# Designing a minibinder for an odorant binding protein

Our target is an odorant binding protein from Obtectomera.

Target sequence: MHVTYFVTFLSVICIVNSTPPSFVNRCKYGDSECTKESTVVAIPIFAAGLPEYGVEKLDPVTFNKVDASSPNLKFILTDVEVTGLSGCKPKQIQHGSKLELKILCQAKLNGNYELNGQVLVLPIKGKGKIHVDLKTTQINVDANYEEKLGDDGKKHWHITKWSYTFELQDKSDVVFENLFDGNEVLGQAARELIANNGNDIIKEIGSPMIKAAVARVMKNIERFFKAIPVEDLILN

Starting binder sequence: SSSVSEEELEEVSDELSELMDDEDAEERLERYIERMERLIERAENDDDSDEEILKYLQYYRGYAAYELAKQRRRRAASSSSQ

Structure prediction before any mutation:
């Protein structure tokens, strides 16, 4: 697979520093096996944050507020912490006119929620703590990029646009605390129905939160590209 | 047969959601609960019934009963405060 994208996954901020990042194993263009192996090593290092390249910590990553509401549902998440992104693994990387990436991730989400409305065929109401245990999930990213001269006079990658999809591959869990103002009987009934339908609930209402997490990762990838020229990310 | 379908489940779920938007719906909630009791009886007497559907029906009845009790308390409090 292509070094071009994976090595680029891992750089941003040391404005004057021309030193290649030592944790990047540069691969020849088109060497997909080298690229995949290099990425396995690089993901936990990148997710820990790279302040010298302007890369924020991504495990844990936090969000003050995510509005995941839809016409039939008020759903607000606040003080969200997501953990586990350092454990993501590349499944497939293809480089051509654009980058196509499949990554397997597991994550835990904890935060506050307010929920009022209908989820699938489940009318539901509550405000309290939310816990999500996102089991093996495939994240598919398609990114377009170009090469541009940076302030250092060297070529740098610039992501021009990207899109994503996700596929739940194992049974994930969603727990809402304090449903129905803590009514024990009704709250327990709701929790049982939710537990039996966790993946369907995530597919129905989880996309805005997953998008927010992917966007934060992509923002930090762009910071990395801005700091490190292409010549320091690939082998010739 | 007497099976409760997923389409029928969606219909009664939507009706419940509409009732939750009406703060003065005691009579409608009482009728809704009676409807749910009949659907629950159908599902319990059907050997081919989906156990998950029965759990949803019991949940809808419980939610409607919870809201009915809440509306009755509000009415009683308003009457007392004259």
């Amino acid at each position: 697979m292509h070094v071009t994208y994976f090595v680029t996954f891992l750089s941003v901020i040391c404005i004057v520093n021309s030193t290649p990042p030592s944790f990047v194993n540069r691969c020849k263009y088109g060497d997909s096996e080298c690229t995949k192996e290099s990425t396995v090593v690089a993901i936990p290092i990148f997710a820990a944050g790279l302040p010298e390249y302007g890369v924020e910590k991504l495990d844990p990553v936090t969000f003050n507020k995510v509005d995941a509401s839809s016409p039939n549902l008020k759903f607000i998440l606040t003080d969200v912490e997501v953990t586990g992104l350092s454990g993501c693994k590349p499944k497939q990387i293809q480089h051509g006119s654009k980058l196509e990436l499949k990554i397997l991730c597991q994550a835990k989400l904890n935060g506050n929620y307010e929920l009022n409305g209908q989820v699938l065929v489940l009318p539901i109401k509550g405000k309290g703590k939310i816990h999500v245990d996102l089991k093996t999930t495939q994240i598919n990213v398609d990114a377009n990029y170009e090469e541009k001269l940076g302030d250092d006079g060297k070529k740098h990658w610039h992501i021009t646009k990207w899109s994503y999809t996700f596929e739940l591959q194992d049974k994930s869990d969603v727990v809402f605390e304090n449903l129905f103002d803590g009514n024990e009987v009704l709250g327990q009934a709701a929790r049982e129905l939710i537990a039996n339908n966790g993946n369907d609930i995530i597919k129905e209402i989880g996309s805005p939160m997953i998008k927010a997490a992917v966007a934060r990762v992509m923002k930090n990838i762009e910071r990395f590209f801005k700091a490190i020229p292409v010549e320091d990310l690939i082998l010739n | 047969s007497s099976s409760v379908s997923e389409e029928e489940l969606e219909e009664v779920s939507d009706e419940l959601s509409e009732l939750m938007d009406d703060e003065d719906a005691e009579e409608r909630l009482e009728r809704y609960i009676e409807r749910m009791e009949r659907l629950i009886e159908r599902a319990e007497n059907d050997d081919d019934s989906d156990e998950e559907i029965l759990k949803y029906l019991q949940y809808y009845r419980g939610y409607a009963a919870y809201e009915l009790a809440k509306q009755r308390r509000r009415r009683a409090a308003s009457s007392s405060s004259q």

Every structure and every effect on binding here is a computed estimate, presumably a reasonable one, and none has been measured.

## The aromatic face of helix 3

We begin with Tyr56Leu/Tyr60Ile/Tyr66Asn, all on the binder's third helix. Introduced into the starting design, our baseline, these mutations produce a large predicted loss in binding.

Consider what those tyrosines do. Tyr56 rests against the target's Val121, Leu122 and Leu193 and hydrogen bonds to its Asn197. Tyr60 bonds to the backbone of target Val121 and lies against Pro123, while Tyr66 covers the target's Phe180, Asn183 and Leu186. The mutant has no reliable placement on the target. Smaller side chains probably cannot cover the same surface, though we can't say which loss matters most. The baseline stays.

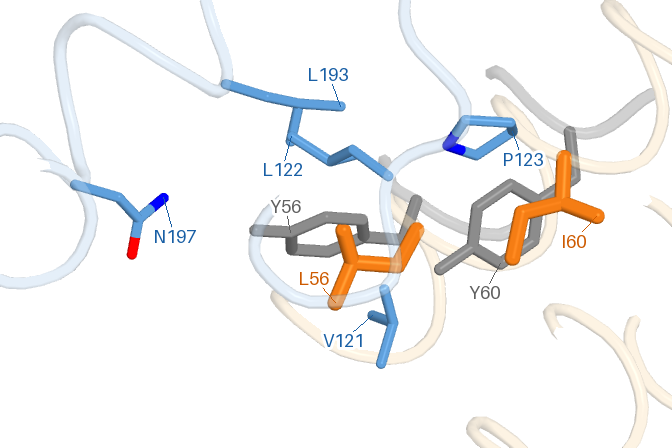
Binder mutations Tyr56Leu and Tyr60Ile, with old side chains in gray and new ones in orange, beside target Val121, Leu122, Pro123, Leu193 and Asn197 in blue. The close-ups each come from a single predicted structure, whose polar contacts are dashed; a bond that most other predictions lack is treated as absent in the text.

Next comes Ser13Ala/Tyr60Phe/Gly62Glu, and its computed binding outlook is positive. On helix 1, Ser13 hydrogen bonds to the target's Gln118 and Val121 backbone; alanine gives up both bonds but stays against Val121. Phe60 likewise loses its bond to the target backbone and keeps its ring on Pro123. Glu62 leans on target Leu186, which glycine only grazes.

So we shed hydrogen bonds and still come out ahead. The added contact may help, and both alanine and glutamate suit a helix better than the residues they replace, but we can't divide the credit. All three mutations enter the new baseline.

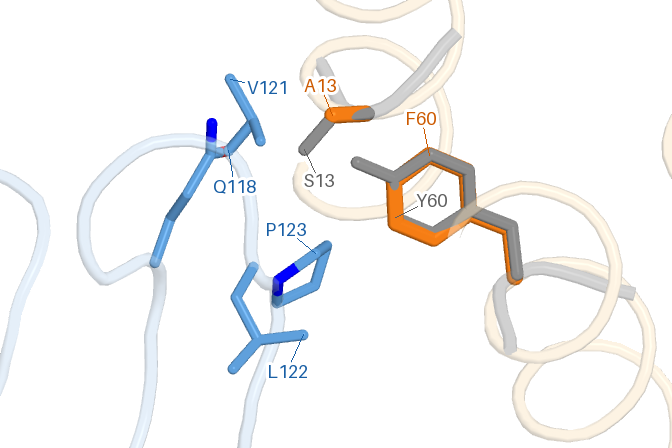
Binder mutations Ser13Ala and Tyr60Phe with target Gln118, Val121, Leu122 and Pro123.

## Around the target's Val121 and Pro123

Once Glu10Gln is made, the binder is expected to grip the target more tightly than the baseline does. In the baseline, Glu10 on helix 1 only brushes target Val121. Glutamine settles against it, and the binder's Ser17 gains close contact with target Gln118. A plausible reading is that a neutral amide is easier to place beside a greasy valine than a carboxylate, which prefers to stay in water. We carry Gln10 forward.

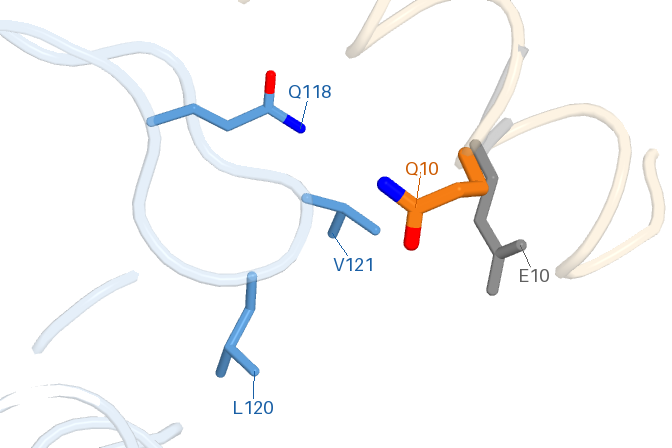
Binder mutation Glu10Gln with target Gln118, Leu120 and Val121.

For Ala13Leu/Tyr63Leu, the prediction is a much looser binder than the baseline. Ala13 by now touches the target's Val121 and Pro123; leucine keeps both and reaches Gln118 too. On helix 3, Leu63 meets the same target residues as the tyrosine: Pro123, Phe180 and Leu186.

But notice the neighbors. The binder's Gln10 leaves target Val121, its Asp14 loses a hydrogen bond to target Gln118, and its Leu16 leaves target Pro123. Bulk at 13 may push helix 1 away, or leucine may be a poor substitute for the ring at 63. We keep neither.

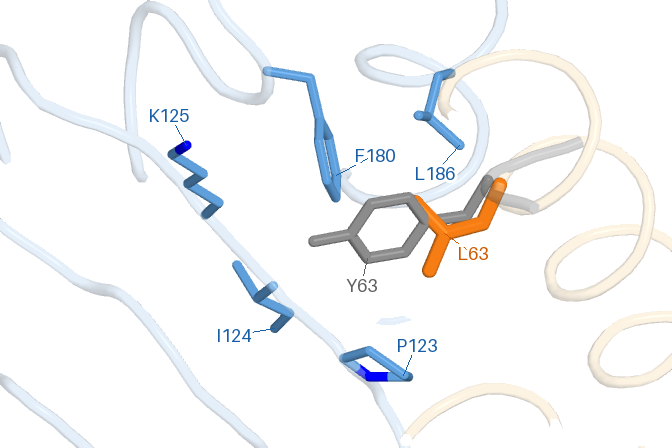
Binder mutation Tyr63Leu with target Pro123, Ile124, Lys125, Phe180 and Leu186.

## Beside the target's Leu193 and Asn197

Now set Lys55Ile against the baseline: modelled binding is far weaker. Lys55, on helix 3, hardly reaches target Leu193, and isoleucine makes real hydrophobic contact there. Elsewhere, though, the binder's Gln10, Ser17 and Tyr59 lose their packing against the target's Val121, Gln118 and Pro123, respectively. Perhaps the branched side chain shifts how the binder sits on that loop. Lysine stays.

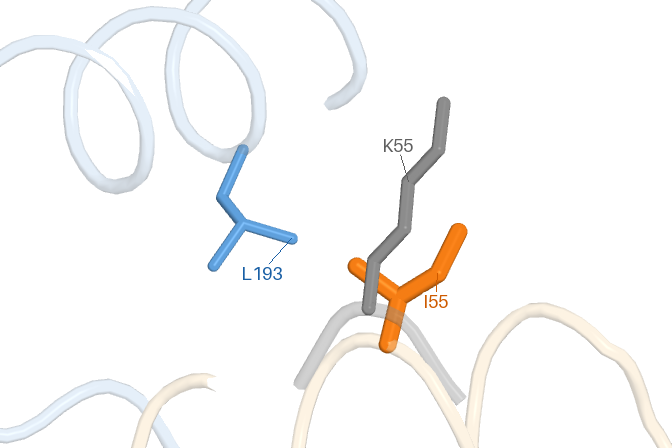
Binder mutation Lys55Ile with target Leu193.

Put into the baseline, Glu52Met produces a steep drop in predicted binding. Glu52, also on helix 3, hydrogen bonds to target Asn197. Methionine lies against the neighboring Asn196 instead, and the binder's Gln10 and Ser17 again lose their packing on the target loop. This amide-rich patch seems to prefer a polar partner, so we keep the glutamate.

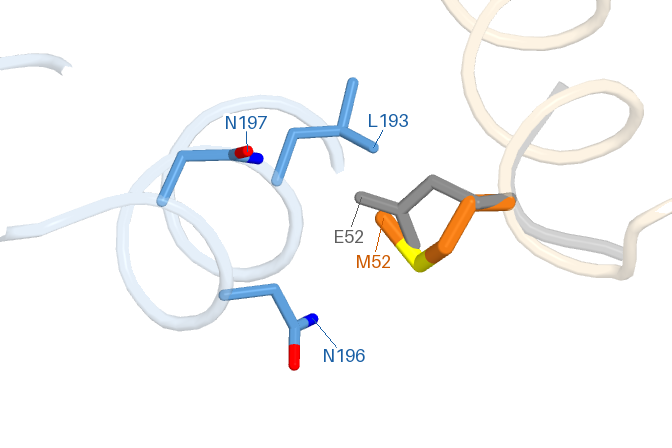
Binder mutation Glu52Met with target Leu193, Asn196 and Asn197.

## Along the target loop from Gly117 to Pro123

With Phe60Tyr/Glu62Asp, the predicted outlook for binding is favorable. Tyrosine restores the hydrogen bond to the backbone of target Val121 while its ring stays on Pro123. Glu62 at this stage only skims the target's Val185 and Leu186, and the shorter aspartate skims Leu186 alone. The regained bond is the tempting explanation, but the mutations arrive together and neither is isolated. Both join the baseline.

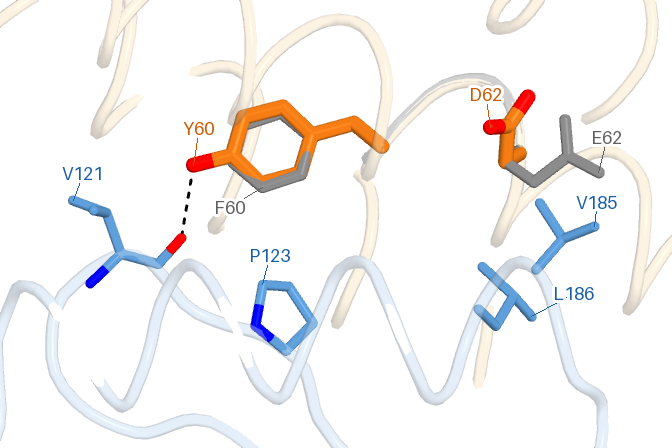
Binder mutations Phe60Tyr and Glu62Asp with target Val121, Pro123, Val185 and Leu186.

Make Leu9Met/Ser17Trp on helix 1, and the binder is predicted to hold on far more loosely than the baseline. Leu9 has a glancing contact with target Val121, and methionine finds no lasting partner. Ser17 touches and hydrogen bonds to target Gln118; tryptophan drops the bond and spreads over the target's Gly117, Gln118, Leu122 and Pro123.

The binder's Met20 now reaches target Pro123, but its Gln10 and Ala13 come off the loop. The big ring may gain its surface by displacing a close fit nearby. The baseline is unchanged.

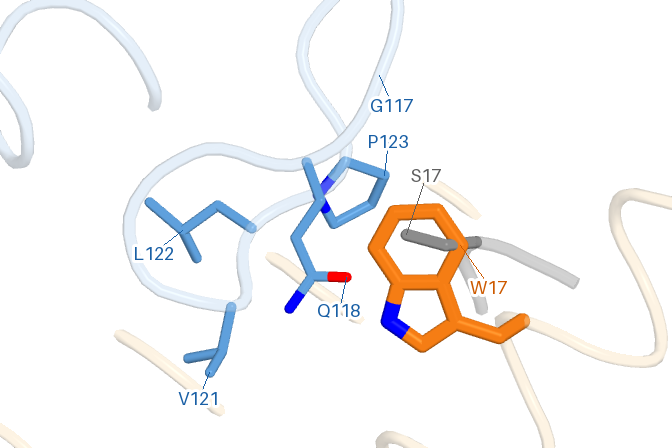
Binder mutation Ser17Trp with target Gly117, Gln118, Val121, Leu122 and Pro123.

## Between the target's loops and helix

The design carrying Tyr56Asn comes back with far looser computed binding than the baseline. Remember that Tyr56 spans from the target's Val121 and Leu122 in the loop to its Leu193 and Asn197 in the helix. Asparagine can hydrogen bond, but it lacks the reach and the broad nonpolar face, which likely explains the loss. No trustworthy bound arrangement emerges, and we keep Tyr56.

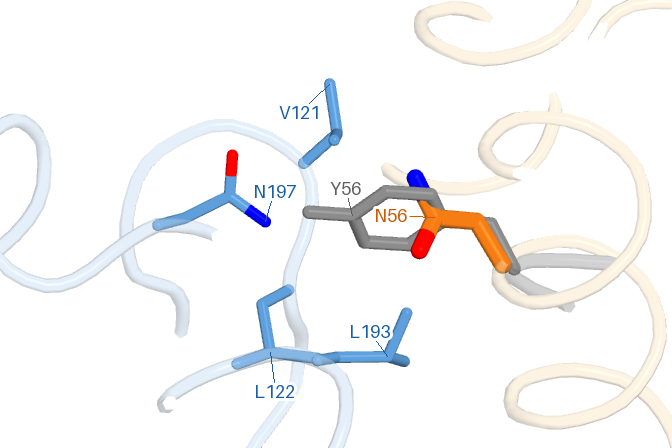
Binder mutation Tyr56Asn, laid onto the earlier design's pose, with target Val121, Leu122, Leu193 and Asn197.

Tyr59Phe/Asp62Ala/Tyr63Asp versus the baseline: much weaker, by prediction. Tyr59 nestles among the target's Leu122, Pro123, Phe180, Leu186, Ala189, Ala190 and Leu193, and hydrogen bonds to the Pro123 backbone. The mutant's position is uncertain, so we reason from chemistry. Phenylalanine lacks the hydroxyl for that bond, and Asp63 would bring a charge to the target's nonpolar Pro123, Phe180 and Leu186. Asp62 has only a faint contact to lose. None of these goes forward.

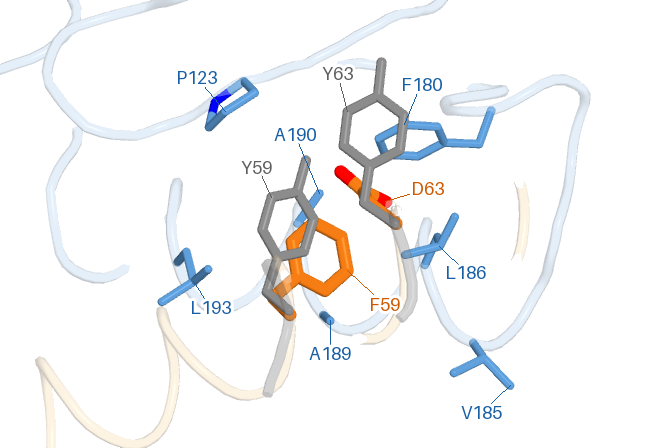
Binder mutations Tyr59Phe and Tyr63Asp, laid onto the earlier design's pose, with target Pro123, Phe180, Val185, Leu186, Ala189, Ala190 and Leu193.

Bringing Tyr56Thr/Asp62Ser/Tyr66Lys into the baseline produces a large loss in modelled binding, with no dependable complex to inspect. Threonine is probably too short to bridge the target's Val121 and Leu193, much like asparagine. Lysine replaces the ring beside target Phe180 and Leu186 with a flexible, charged chain. We can't separate either effect from that of Ser62, and the baseline stands.

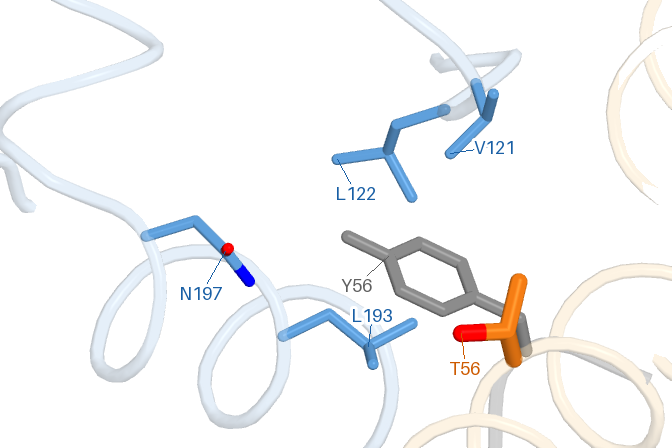
Binder mutation Tyr56Thr, laid onto the earlier design's pose, with target Val121, Leu122, Leu193 and Asn197.

For Tyr60Leu alone, the computed binding outlook is strongly negative. Leucine still touches target Pro123 but cannot bond to the Val121 backbone. The binder's Tyr56 takes over that bond and its Tyr66 gains one to target Asp181, while its Gln10 and Ala13 lose their hold on the loop. Recall that phenylalanine also lacks the hydroxyl, yet appears in an improved design. That suggests the ring itself matters here. We keep Tyr60.

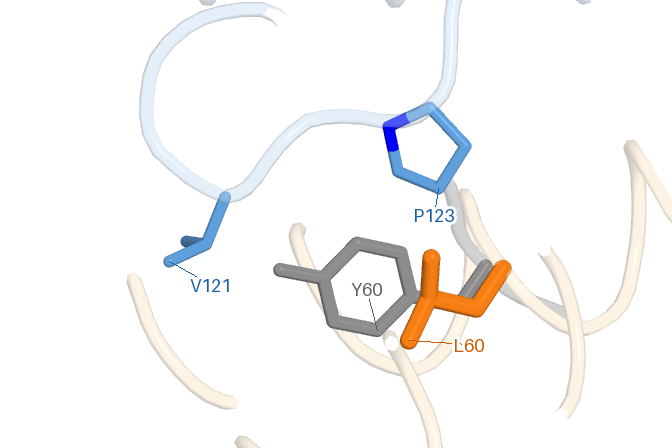
Binder mutation Tyr60Leu with target Val121 and Pro123.

## Around the target's Phe180 and Leu186

Once Tyr59Phe/Tyr63Ala is in place, the expected grip is far looser than the baseline's. Position 59 loses the hydroxyl that bonds to the target's Pro123 backbone, and position 63 shrinks to a methyl group where a ring covers target Pro123, Phe180 and Leu186. The binder finds no convincing seat. Either loss could be responsible, so both tyrosines stay.

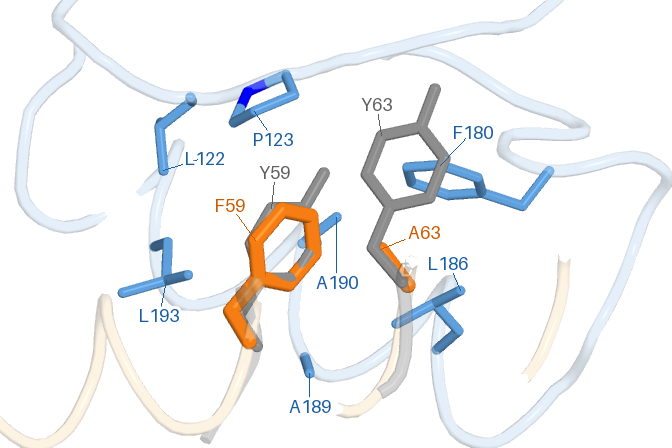
Binder mutations Tyr59Phe and Tyr63Ala with target Leu122, Pro123, Phe180, Leu186, Ala189, Ala190 and Leu193.

The predicted result for Asp14Leu/Tyr66Gln is a binder much looser than the baseline. Leucine cannot make Asp14's hydrogen bond to target Gln118, and glutamine offers no ring to the target's Phe180, Asn183 and Leu186. The new contacts can't be read reliably, and the damage could lie on either helix or both. We set this design aside.

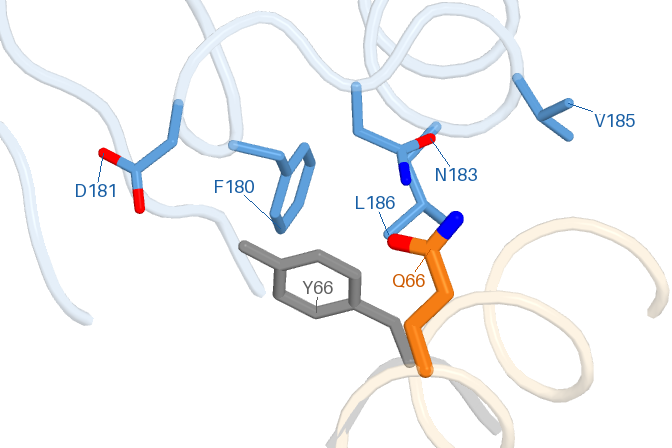
Binder mutation Tyr66Gln, laid onto the earlier design's pose, with target Phe180, Asp181, Asn183, Val185 and Leu186.

Compare Ala13Thr/Tyr63Asp with the baseline, and computed binding is far weaker, again without a well-defined complex. Threonine adds a branch where alanine fits against the target's Val121 and Pro123. Aspartate trades the ring at 63 for a charge that is presumably costly to bury beside target Phe180 and Leu186. Neither is kept.

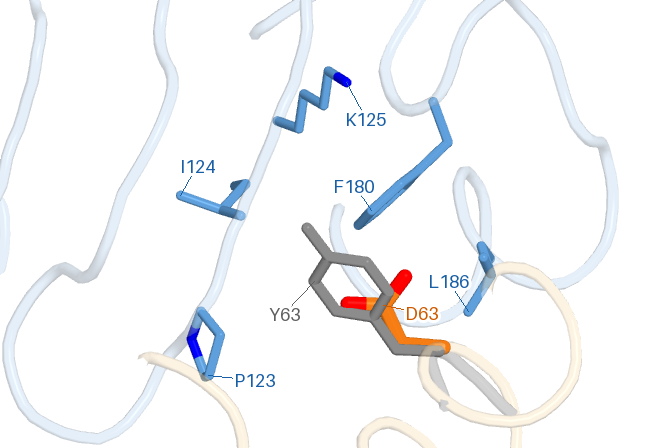
Binder mutation Tyr63Asp, laid onto the earlier design's pose, with target Pro123, Ile124, Lys125, Phe180 and Leu186.

## The whole interface

The best design overall is the baseline reached with Phe60Tyr/Glu62Asp. It differs from the start by Glu10Gln/Ser13Ala/Gly62Asp and is predicted to bind far better, with a confidently modelled interface.

Its sequence: SSSVSEEELQEVADELSELMDDEDAEERLERYIERMERLIERAENDDDSDEEILKYLQYYRDYAAYELAKQRRRRAASSSSQ

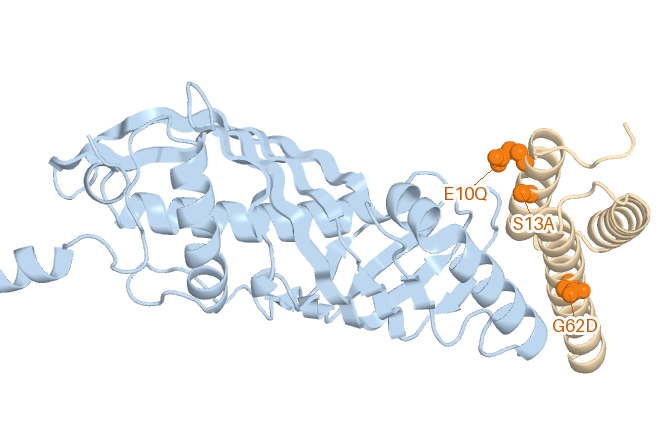
The whole final complex, with the target in pale blue, the binder in pale orange and the side chains that differ from the start as orange spheres.

So what does this target want? The predictions favor a stripe of tyrosines on the binder's helix 3. Tyr56, Tyr59 and Tyr60 combine nonpolar contact with hydrogen bonds, while Tyr63 and Tyr66 cover the target's Phe180 and Leu186. The evidence is cleanest at 56 and 60, since the others change only in combination. Around that stripe, the favored design has a hydrogen-bonding glutamate at 52, lysine at 55 and, less certainly, aspartate at 62.

On helix 1, the predictions favor a neutral glutamine at 10, a small alanine at 13, and short polar side chains at 14 and 17 to bond with target Gln118. They argue against shrinking the rings or swapping them for charges, against bulk at 13 and 17, and against hydrophobic additions that gain a local contact while loosening the fit on the target's loop from Gln118 to Pro123.